Side-chain changes in a nanobody designed against a ribonuclease P protein

The target was the protein component of ribonuclease P from Gammaproteobacteria.

Target sequence: MPVKQAFSSEVRLLTADDFTQVFQNGCCKAGDNAFLLLARHNQLEQPRLGLVIAKKQLKRAVDRNRVKRIARESFRHQLQALAGVDVVVLCRSGAFGLDKAEIRHHMNRLFDKIVRLNNP

Starting nanobody, numbered sequentially along the chain: QVQLQESGGGLVQAGGSLRLSCAASGSISSIFLMGWYRQAPGKQRELLASIELEGGTNYADSVKDRFTISRDNAKNTVYLQINSLKPEDTAVYYCNSVRPGDDDRQYEYWGQGTQVTVSS

The two are predicted to dock like this:
Amino acid sequence: MPVKQAFSSEVRLLTADDFTQVFQNGCCKAGDNAFLLLARHNQLEQPRLGLVIAKKQLKRAVDRNRVKRIARESFRHQLQALAGVDVVVLCRSGAFGLDKAEIRHHMNRLFDKIVRLNNP
Amino acid sequence: QVQLQESGGGLVQAGGSLRLSCAASGSISSIFLMGWYRQAPGKQRELLASIELEGGTNYADSVKDRFTISRDNAKNTVYLQINSLKPEDTAVYYCNSVRPGDDDRQYEYWGQGTQVTVSS
Repeated sequence: MPVKQAFSSEVRLLTADDFTQVFQNGCCKAGDNAFLLLARHNQLEQPRLGLVIAKKQLKRAVDRNRVKRIARESFRHQLQALAGVDVVVLCRSGAFGLDKAEIRHHMNRLFDKIVRLNNP
Repeated sequence: QVQLQESGGGLVQAGGSLRLSCAASGSISSIFLMGWYRQAPGKQRELLASIELEGGTNYADSVKDRFTISRDNAKNTVYLQINSLKPEDTAVYYCNSVRPGDDDRQYEYWGQGTQVTVSS
């Protein structure tokens, strides 16, 4: 039985095609200068998260890992509200230099917006 | 299996301008980030500009006032307008693209490069 609080394969976008479906067949988006969230309805009971935190946007691995960890944390707190939705988080240049609290603020706000757009 | 082809390089006098083009072919539907790099003899390849899926851009400080990146999604082409060229801009200019792979891996593809030579 998978542990729902862990970031297991059941709640991750695993393949390039998974990402492509969100890019091509998205239903909604939320973004600011730091991050962009793209979403699509899936045919699953679970939500899924994909992370696109490119080196071009954040040069240091420690910074990329910090963003990834916080994004997963924010996603995990919204699992029920995001049921049936795939979300891709893209990092933008405005993420450079943000501390943990700032990243969390951006991420929580953007996930909340995706939830509202999918549950009007 | 993305192929990138740069064009538009050449010899130009200082103060001049060039427009570089990068045409992408192959499986391009999942490309989320494209960029331009340059490499002068004896130097490391440096990132100049990038453009993401929804049009957000980023520039290296050294070129932000002179270079402009743009994209034409219908033609799967990214452009770099390079103005007010200096002899120090002489380099091979490379196009780069990033697509998601399995899990949160990212694959980079590079063109063969186009030479820009700026005469004094």

All complexes described here were modelled, and the binding outcomes drawn from them are predictions rather than measurements.

The first trial changed serine 30 to threonine in CDR1, giving a binder predicted to be on par with the starting design. Ser30 had rested against target Thr20, whereas the threonine only grazed Thr20 and Phe23. The added methyl group apparently found nothing useful to fill, and serine was retained.

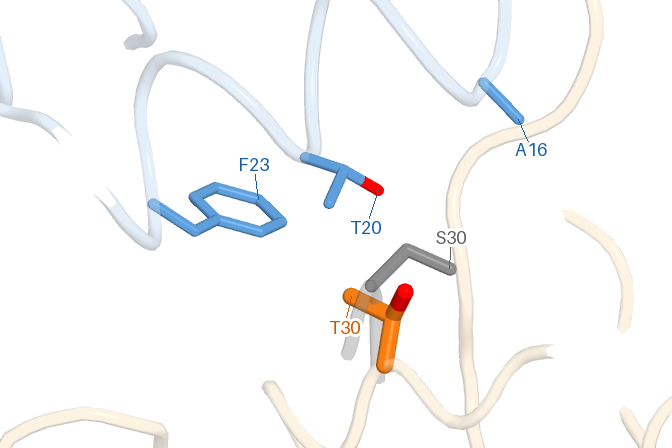
Serine 30 to threonine near target Ala16, Thr20 and Phe23, with the old side chain in gray, the new one in orange and target residues in blue. Here and below, any dashes link polar atoms that lie close in one sampled model; a bond that most other predictions lack is treated as absent in the text.

When glycine 35 was changed to valine in CDR1 and glycine 101 to alanine in CDR3, predicted binding diminished. Val35 packed against target Lys56, but the binder's framework Leu47 lost its hold on that lysine. Ala101 formed a backbone hydrogen bond with target Ala16. These new contacts did not explain the decline, and neither change was kept.

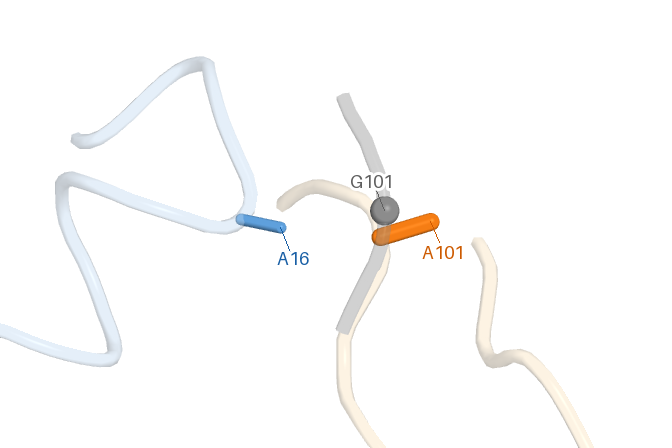
Glycine 101 to alanine beside target Ala16.

Changing glutamate 52 to aspartate in CDR2 improved modelled target engagement, and this variant became the best design so far. Either acid formed a salt bridge with target Arg92. With aspartate, however, binder Glu54, Val98 and Gln106 gained packing against target Lys29, Ala54 and Val52, respectively. The shorter side chain may have let the nanobody settle closer while preserving the charge pair.

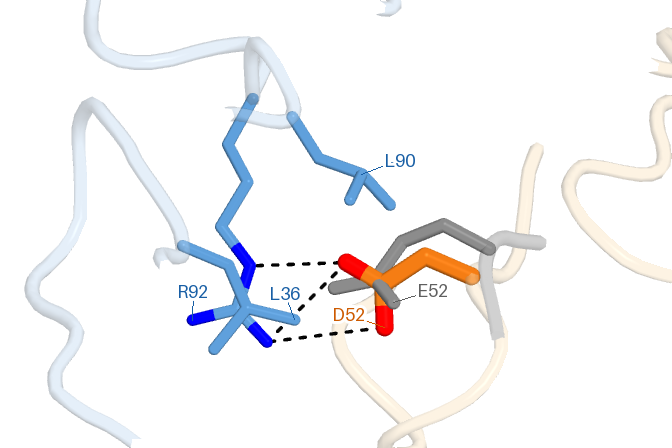
Glutamate 52 to aspartate among target Leu36, Leu90 and Arg92.

With phenylalanine 32 changed to tyrosine, leucine 53 to aspartate, glycine 56 to leucine and aspartate 102 to asparagine, computed binding came out far weaker than for the best design so far. No reliable complex was obtained. Binder Phe32 had lain against target Phe23, Val52 and Leu90, and Leu53 against Phe23. Bringing a charge to this hydrophobic patch was plausibly costly, although no single change could be blamed. The set was discarded.

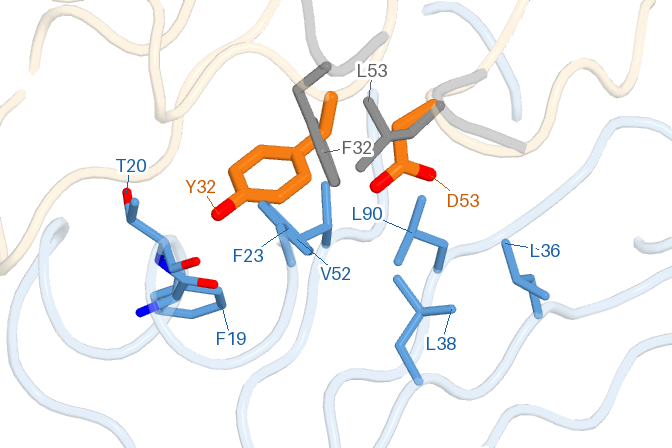
Phenylalanine 32 to tyrosine and leucine 53 to aspartate, laid onto the earlier pose near target Phe23, Val52 and Leu90.

For the variant changing glutamate 54 to valine in CDR2, predicted affinity sank far below that of the best design so far. Valine still touched target Leu36 but gave up the packing and salt bridge with Lys29, and binder Val98 lost contact with target Ala54. The lost charge pair was not necessarily the cause, since valine branches close to the backbone and may itself have fitted the loop poorly. Glutamate was retained.

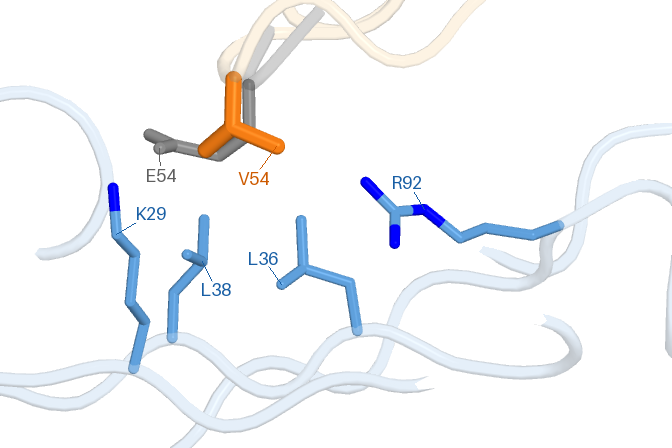
Glutamate 54 to valine near target Lys29, Leu36, Leu38 and Arg92.

Changing serine 29 to glycine in CDR1 and aspartate 103 to alanine in CDR3 gave what was predicted to be a better binder, and both changes were carried forward. Ser29 had only brushed target Thr20, whereas the Gly29 backbone hydrogen-bonded to Gln24. Ala103 lost the salt bridge with target Arg12 but kept the backbone hydrogen bond to Leu14. The main chain at position 103 thus seemed more important than its charge, although the gain could not be assigned to either change.

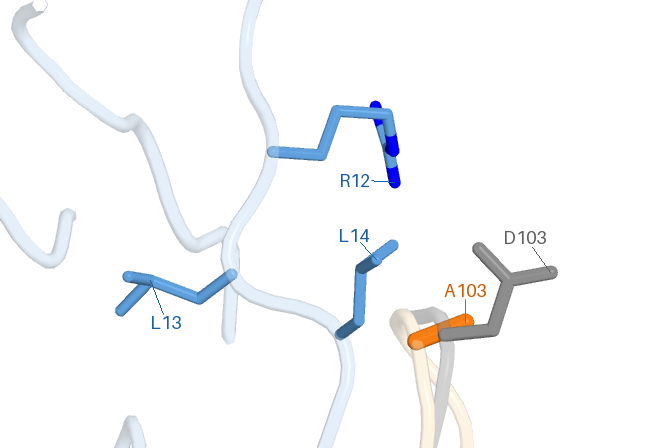
Aspartate 103 to alanine beside target Arg12, Leu13 and Leu14.

The change of proline 100 to alanine in CDR3 enhanced predicted binding and was also adopted. Like proline, alanine packed against Phe19 and Phe23 on a target helix. Binder Asp102 gained contact with target Thr15, while Ser30 and Leu53 lost their packing against target Thr20 and Leu38. Removing the proline ring may have freed the loop to lie more comfortably, with a methyl group sufficient to meet the aromatic surface.

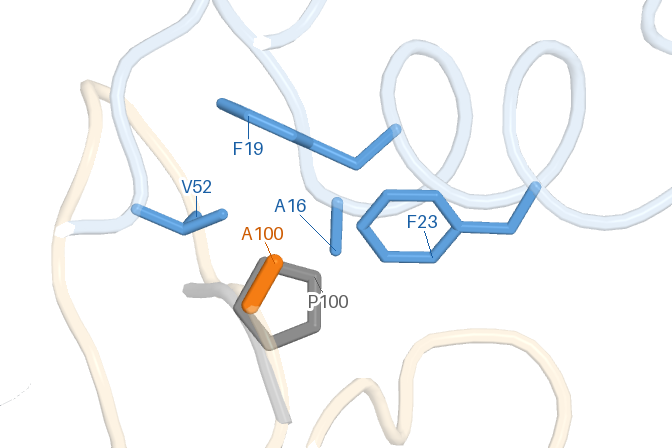
Proline 100 to alanine near target Ala16, Phe19, Phe23 and Val52.

Changing leucine 33 to lysine in CDR1 greatly reduced modelled engagement relative to the best design so far. Leucine had packed against target Lys56, but its replacement made only glancing contact with Ala54 and Gln57. Binder Leu47 and Asn96 also lost their contacts with Lys56, although Glu108 gained a salt bridge to it. A positive charge probably disturbed the site that held this target lysine, and leucine was retained.

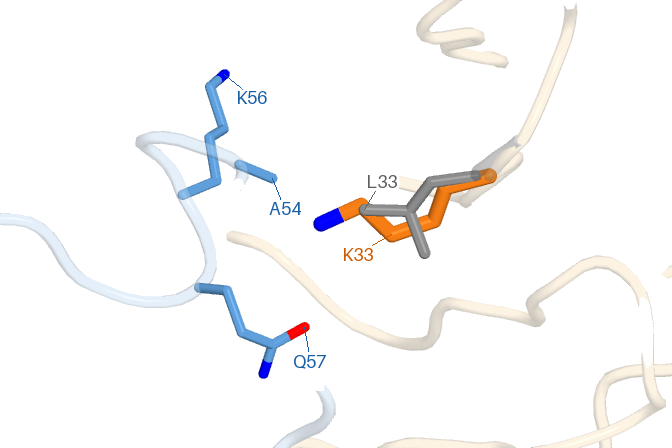
Leucine 33 to lysine near target Ala54, Lys56 and Gln57.

With asparagine 58 changed to aspartate, aspartate 102 to glycine, aspartate 104 to glutamate and glutamine 106 to tyrosine, computed binding came out stronger, and the set was carried forward. In the preceding model, binder Asp104 had hydrogen-bonded to the backbone of target Leu51. The longer glutamate packed against Leu51 and Lys68 and formed salt bridges with Lys68 and Arg72. Binder Gln106 had hydrogen-bonded to the backbone of target Ile53, whereas tyrosine lay along Val52, Ile53 and Ala54 and bonded to the Lys55 backbone. Binder Asp58 still touched target Ser93 without the earlier hydrogen bond, and Gly102 made only light contacts. Longer reach toward the basic helix and broader aromatic packing plausibly contributed, but no change was tested alone.

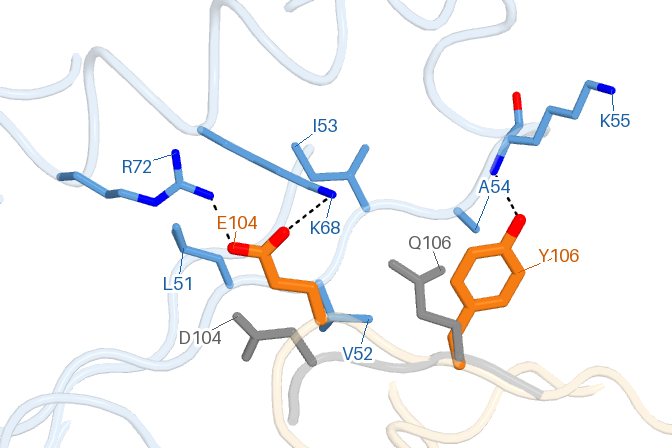
Aspartate 104 to glutamate and glutamine 106 to tyrosine beside target Leu51 to Lys55, Lys68 and Arg72.

For the variant changing isoleucine 31 to valine in CDR1, predicted affinity stayed about level with that of the best design so far. Both residues only skimmed target Phe23, so the missing methyl group apparently contributed little. Isoleucine was retained.

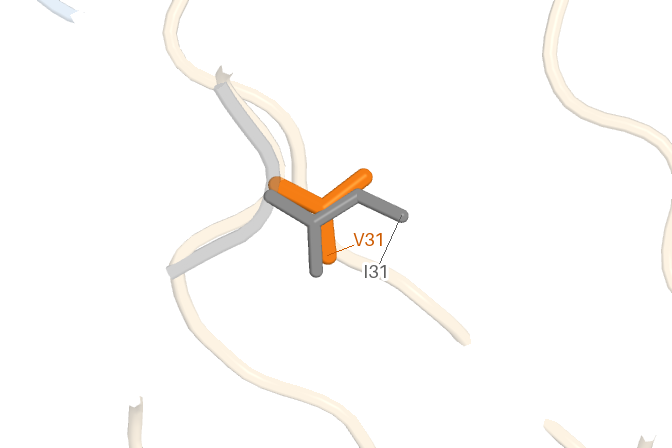
Isoleucine 31 to valine, with no target residue close enough to be drawn.

Changing aspartate 52 to tyrosine, glutamate 54 to tyrosine, asparagine 96 to glutamate and glutamate 104 to serine gave a far poorer predicted binder, which was discarded. The nanobody took a different pose. Its Tyr52 lay against target Lys29 and Leu36, Tyr54 against Gly26 and Ser104 against Phe19, while Glu96 paired with target Arg92 in place of the former hydrogen bond to Lys56. Removing acids from several charge pairs at once probably helped to unseat the earlier orientation.

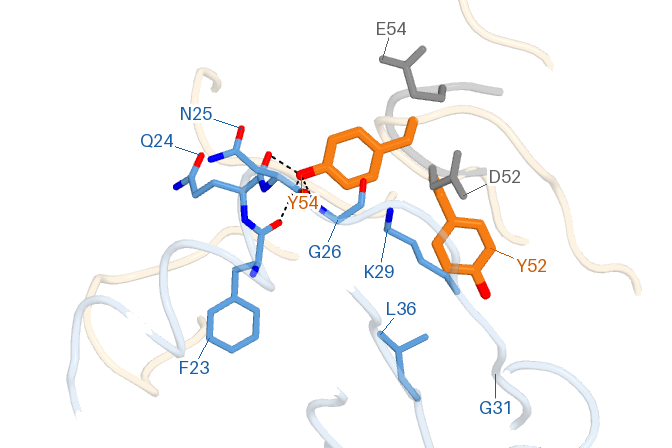
Glutamate 54 to tyrosine and aspartate 52 to tyrosine near target Gly26, Lys29 and Leu36, with the old binder laid onto the new pose.

When serine 30 was changed to aspartate, phenylalanine 32 to tryptophan, aspartate 52 to serine and glutamate 54 to aspartate, predicted binding diminished sharply. The model gave no dependable placement for the nanobody. Tryptophan may have been too large for the patch formed by target Phe23, Val52 and Leu90, and serine could not supply a salt bridge to Arg92. The effects could not be separated, and none of the changes was kept.

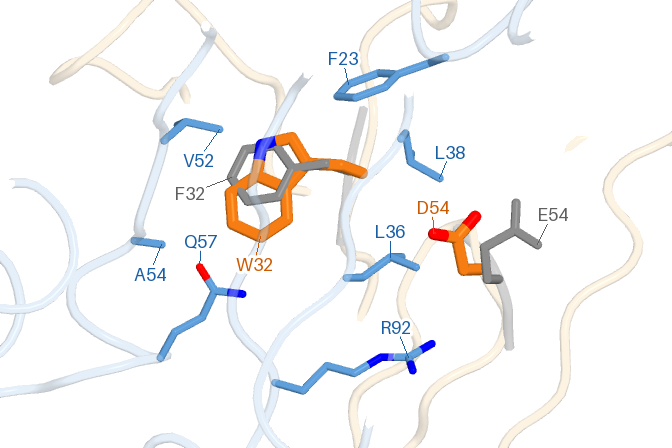
Phenylalanine 32 to tryptophan and glutamate 54 to aspartate, laid onto the earlier pose near target Phe23, Leu36, Val52 and Arg92.

Changing phenylalanine 32 to tyrosine, aspartate 52 to glutamate, glycine 56 to arginine and arginine 99 to isoleucine reduced modelled engagement, and the set was not adopted. Binder Tyr32 preserved the hydrophobic contacts of phenylalanine, Glu52 still paired with target Arg92, and Ile99 made no steady contact. Binder Arg56 hydrogen-bonded to target Asn33 but brought a like charge against Arg92. That repulsion may have contributed, as may the return to glutamate, which had earlier been less favorable than aspartate.

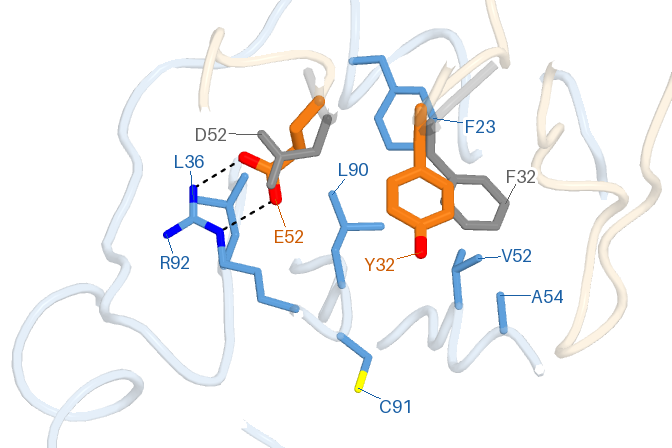
Phenylalanine 32 to tyrosine and aspartate 52 to glutamate near target Phe23, Val52, Leu90 and Arg92.

With isoleucine 31 changed to glutamate, glycine 101 to valine, glycine 102 to arginine and glutamate 108 to glutamine, computed binding came out far weaker, and no credible pose emerged. The binder's glycines had lain lightly along the target around Thr15 and Ala16, where larger residues may not have fitted. Glutamine also removed the charge that had paired binder Glu108 with target Lys56. The cause remained unresolved, and the set was discarded.

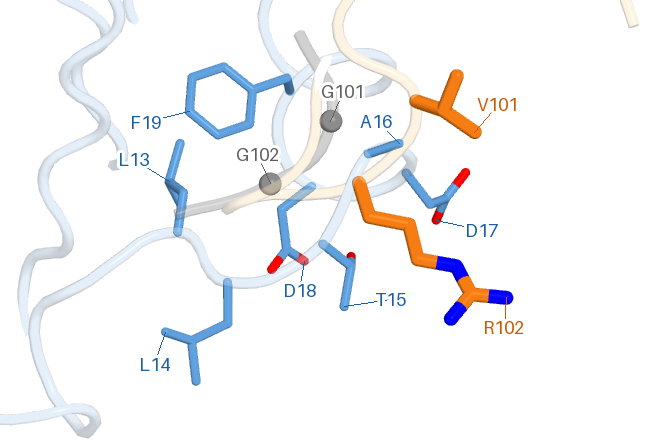
Glycine 102 to arginine and glycine 101 to valine, laid onto the earlier pose beside target Leu13 to Phe19.

For the variant changing isoleucine 31 to tyrosine, predicted affinity sank far below that of the best design so far, and the complex could not be modelled with confidence. The slight contact of isoleucine with target Phe23 did not explain this. Because valine had been tolerated, the larger ring may have disrupted CDR1 itself. Isoleucine stayed.

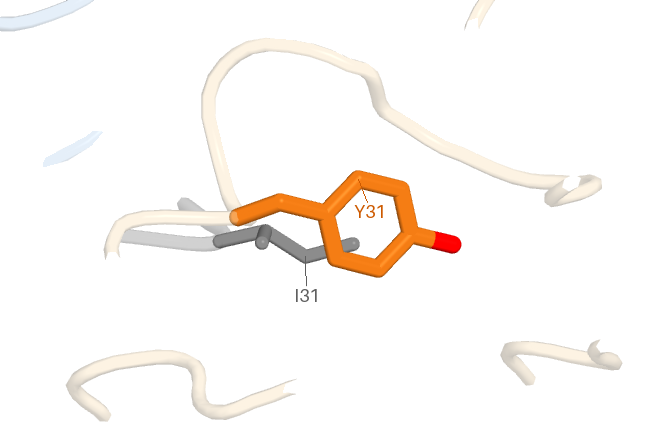
Isoleucine 31 to tyrosine, laid onto the earlier pose, with no target residue close enough to be drawn.

Changing aspartate 58 to methionine and tyrosine 106 to tryptophan gave a far poorer predicted binder with no well-defined pose, and neither change was kept. Tryptophan is bulkier than tyrosine and lacks its hydroxyl, so it may have fitted badly along target Val52 to Lys55. Methionine, replacing a small polar residue against target Ser93, could equally have been responsible.

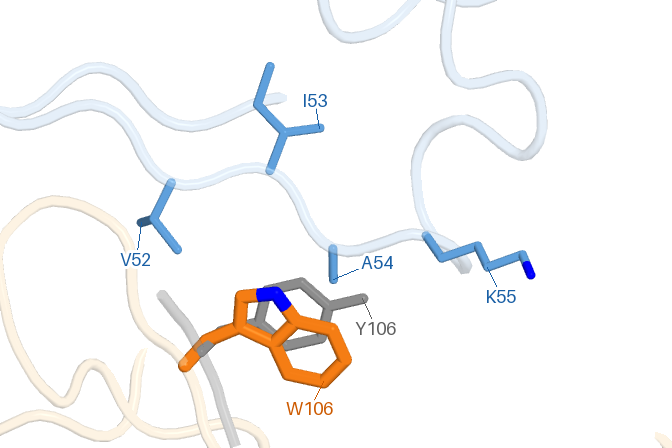
Tyrosine 106 to tryptophan, laid onto the earlier pose beside target Val52, Ile53, Ala54 and Lys55.

When glutamate 54 was changed to alanine and alanine 103 to glycine, predicted binding was roughly preserved, and the best design so far stood. Binder Gly103 kept the backbone hydrogen bonds to target Leu13 and Leu14. Binder Ala54 still touched target Leu36 but lost Leu38 and the salt bridge with Lys29, while Asp58 gained a hydrogen bond to target Ser93. Unless the glycine compensated, that salt bridge was dispensable, which suggested that valine had fared badly because of its shape.

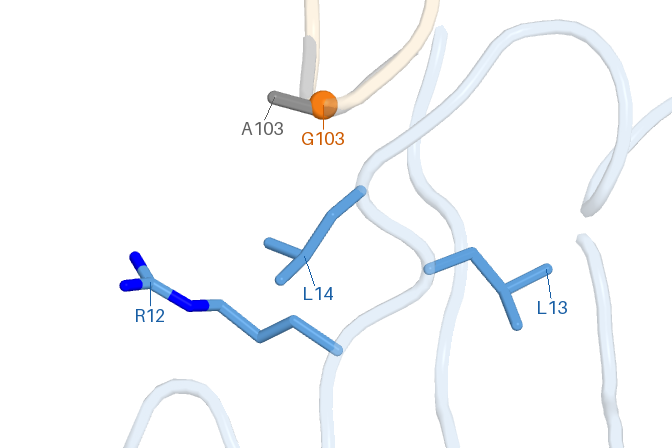
Alanine 103 to glycine beside target Arg12, Leu13 and Leu14.

Changing glycine 101 to arginine greatly reduced modelled engagement and left the nanobody without a convincing pose. Glycine had passed lightly over target Thr15 and Ala16. Since the variants carrying alanine or valine here had also declined, albeit with other changes, the loop probably needed the small size or flexibility of glycine, which was retained.

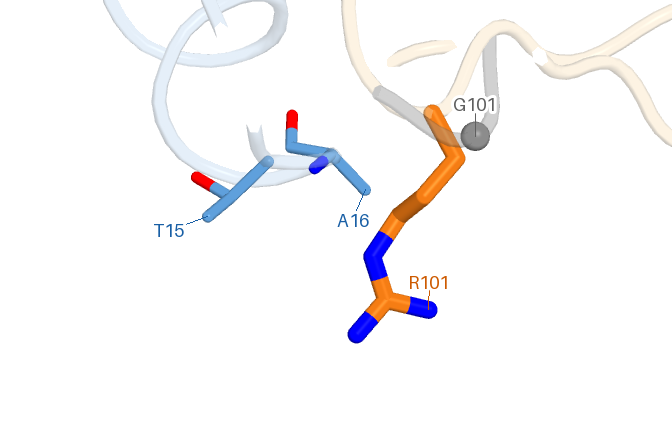
Glycine 101 to arginine, laid onto the earlier pose beside target Thr15 and Ala16.

With serine 30 changed to glycine, computed binding came out about equal to that of the best design so far. The backbone hydrogen bond to target Thr20 gave way to faint contact with Thr20 and Phe23, while binder Ala100 gained packing against Phe23. As with threonine, the exact side chain seemed to matter little, and serine remained.

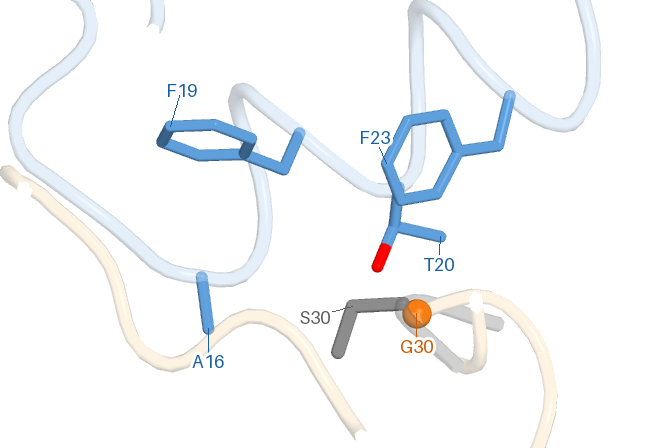
Serine 30 to glycine near target Ala16, Phe19, Thr20 and Phe23.

The best design overall came from the ninth trial and carried Gly29, Asp52, Asp58, Ala100, Gly102, Ala103, Glu104 and Tyr106 as its changes. It was predicted to bind far better than the starting nanobody, through a confidently modelled interface.

Final sequence: QVQLQESGGGLVQAGGSLRLSCAASGSIGSIFLMGWYRQAPGKQRELLASIDLEGGTDYADSVKDRFTISRDNAKNTVYLQINSLKPEDTAVYYCNSVRAGGAERYYEYWGQGTQVTVSS

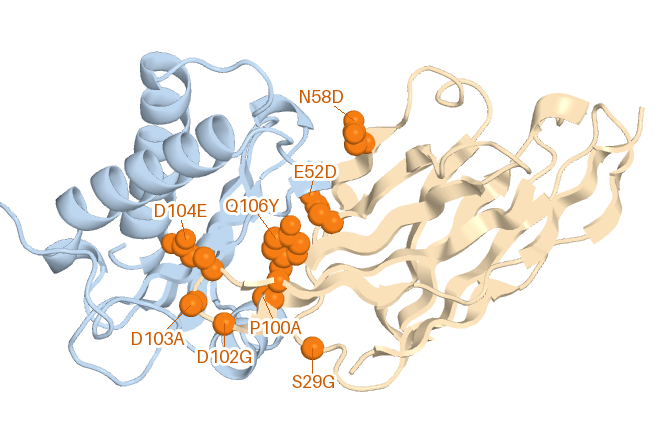
The whole final complex, with the target in pale blue, the binder in pale orange and side chains that differ from the start as orange spheres.

Taken together, the predictions favored a hydrophobic center bordered by acidic residues. Binder Phe32, Leu53 and Ala100 covered the patch formed by target Phe19, Phe23, Val52 and Leu90, with alanine preferred to proline at position 100, and Tyr106 lay along target Val52 to Lys55. The favored acids were a short aspartate at binder position 52 for target Arg92 and, on less direct evidence, a longer glutamate at 104 for Lys68 and Arg72. Target Lys56 was held by nonpolar Leu33 and Val98 together with hydrogen bonds from Tyr37 and Asn96 and the charge of Glu108. Small residues at binder positions 101 to 103 accompanied backbone pairing with target Leu13 and Leu14, while position 30 accepted serine, threonine or glycine. The clearest changes to avoid were lysine at binder position 33, valine at 54, tyrosine at 31 and arginine at 101. The combined trials also argued, less certainly, against tryptophan at 32 or 106, a positive charge beside target Arg92, and the removal of several acids at once.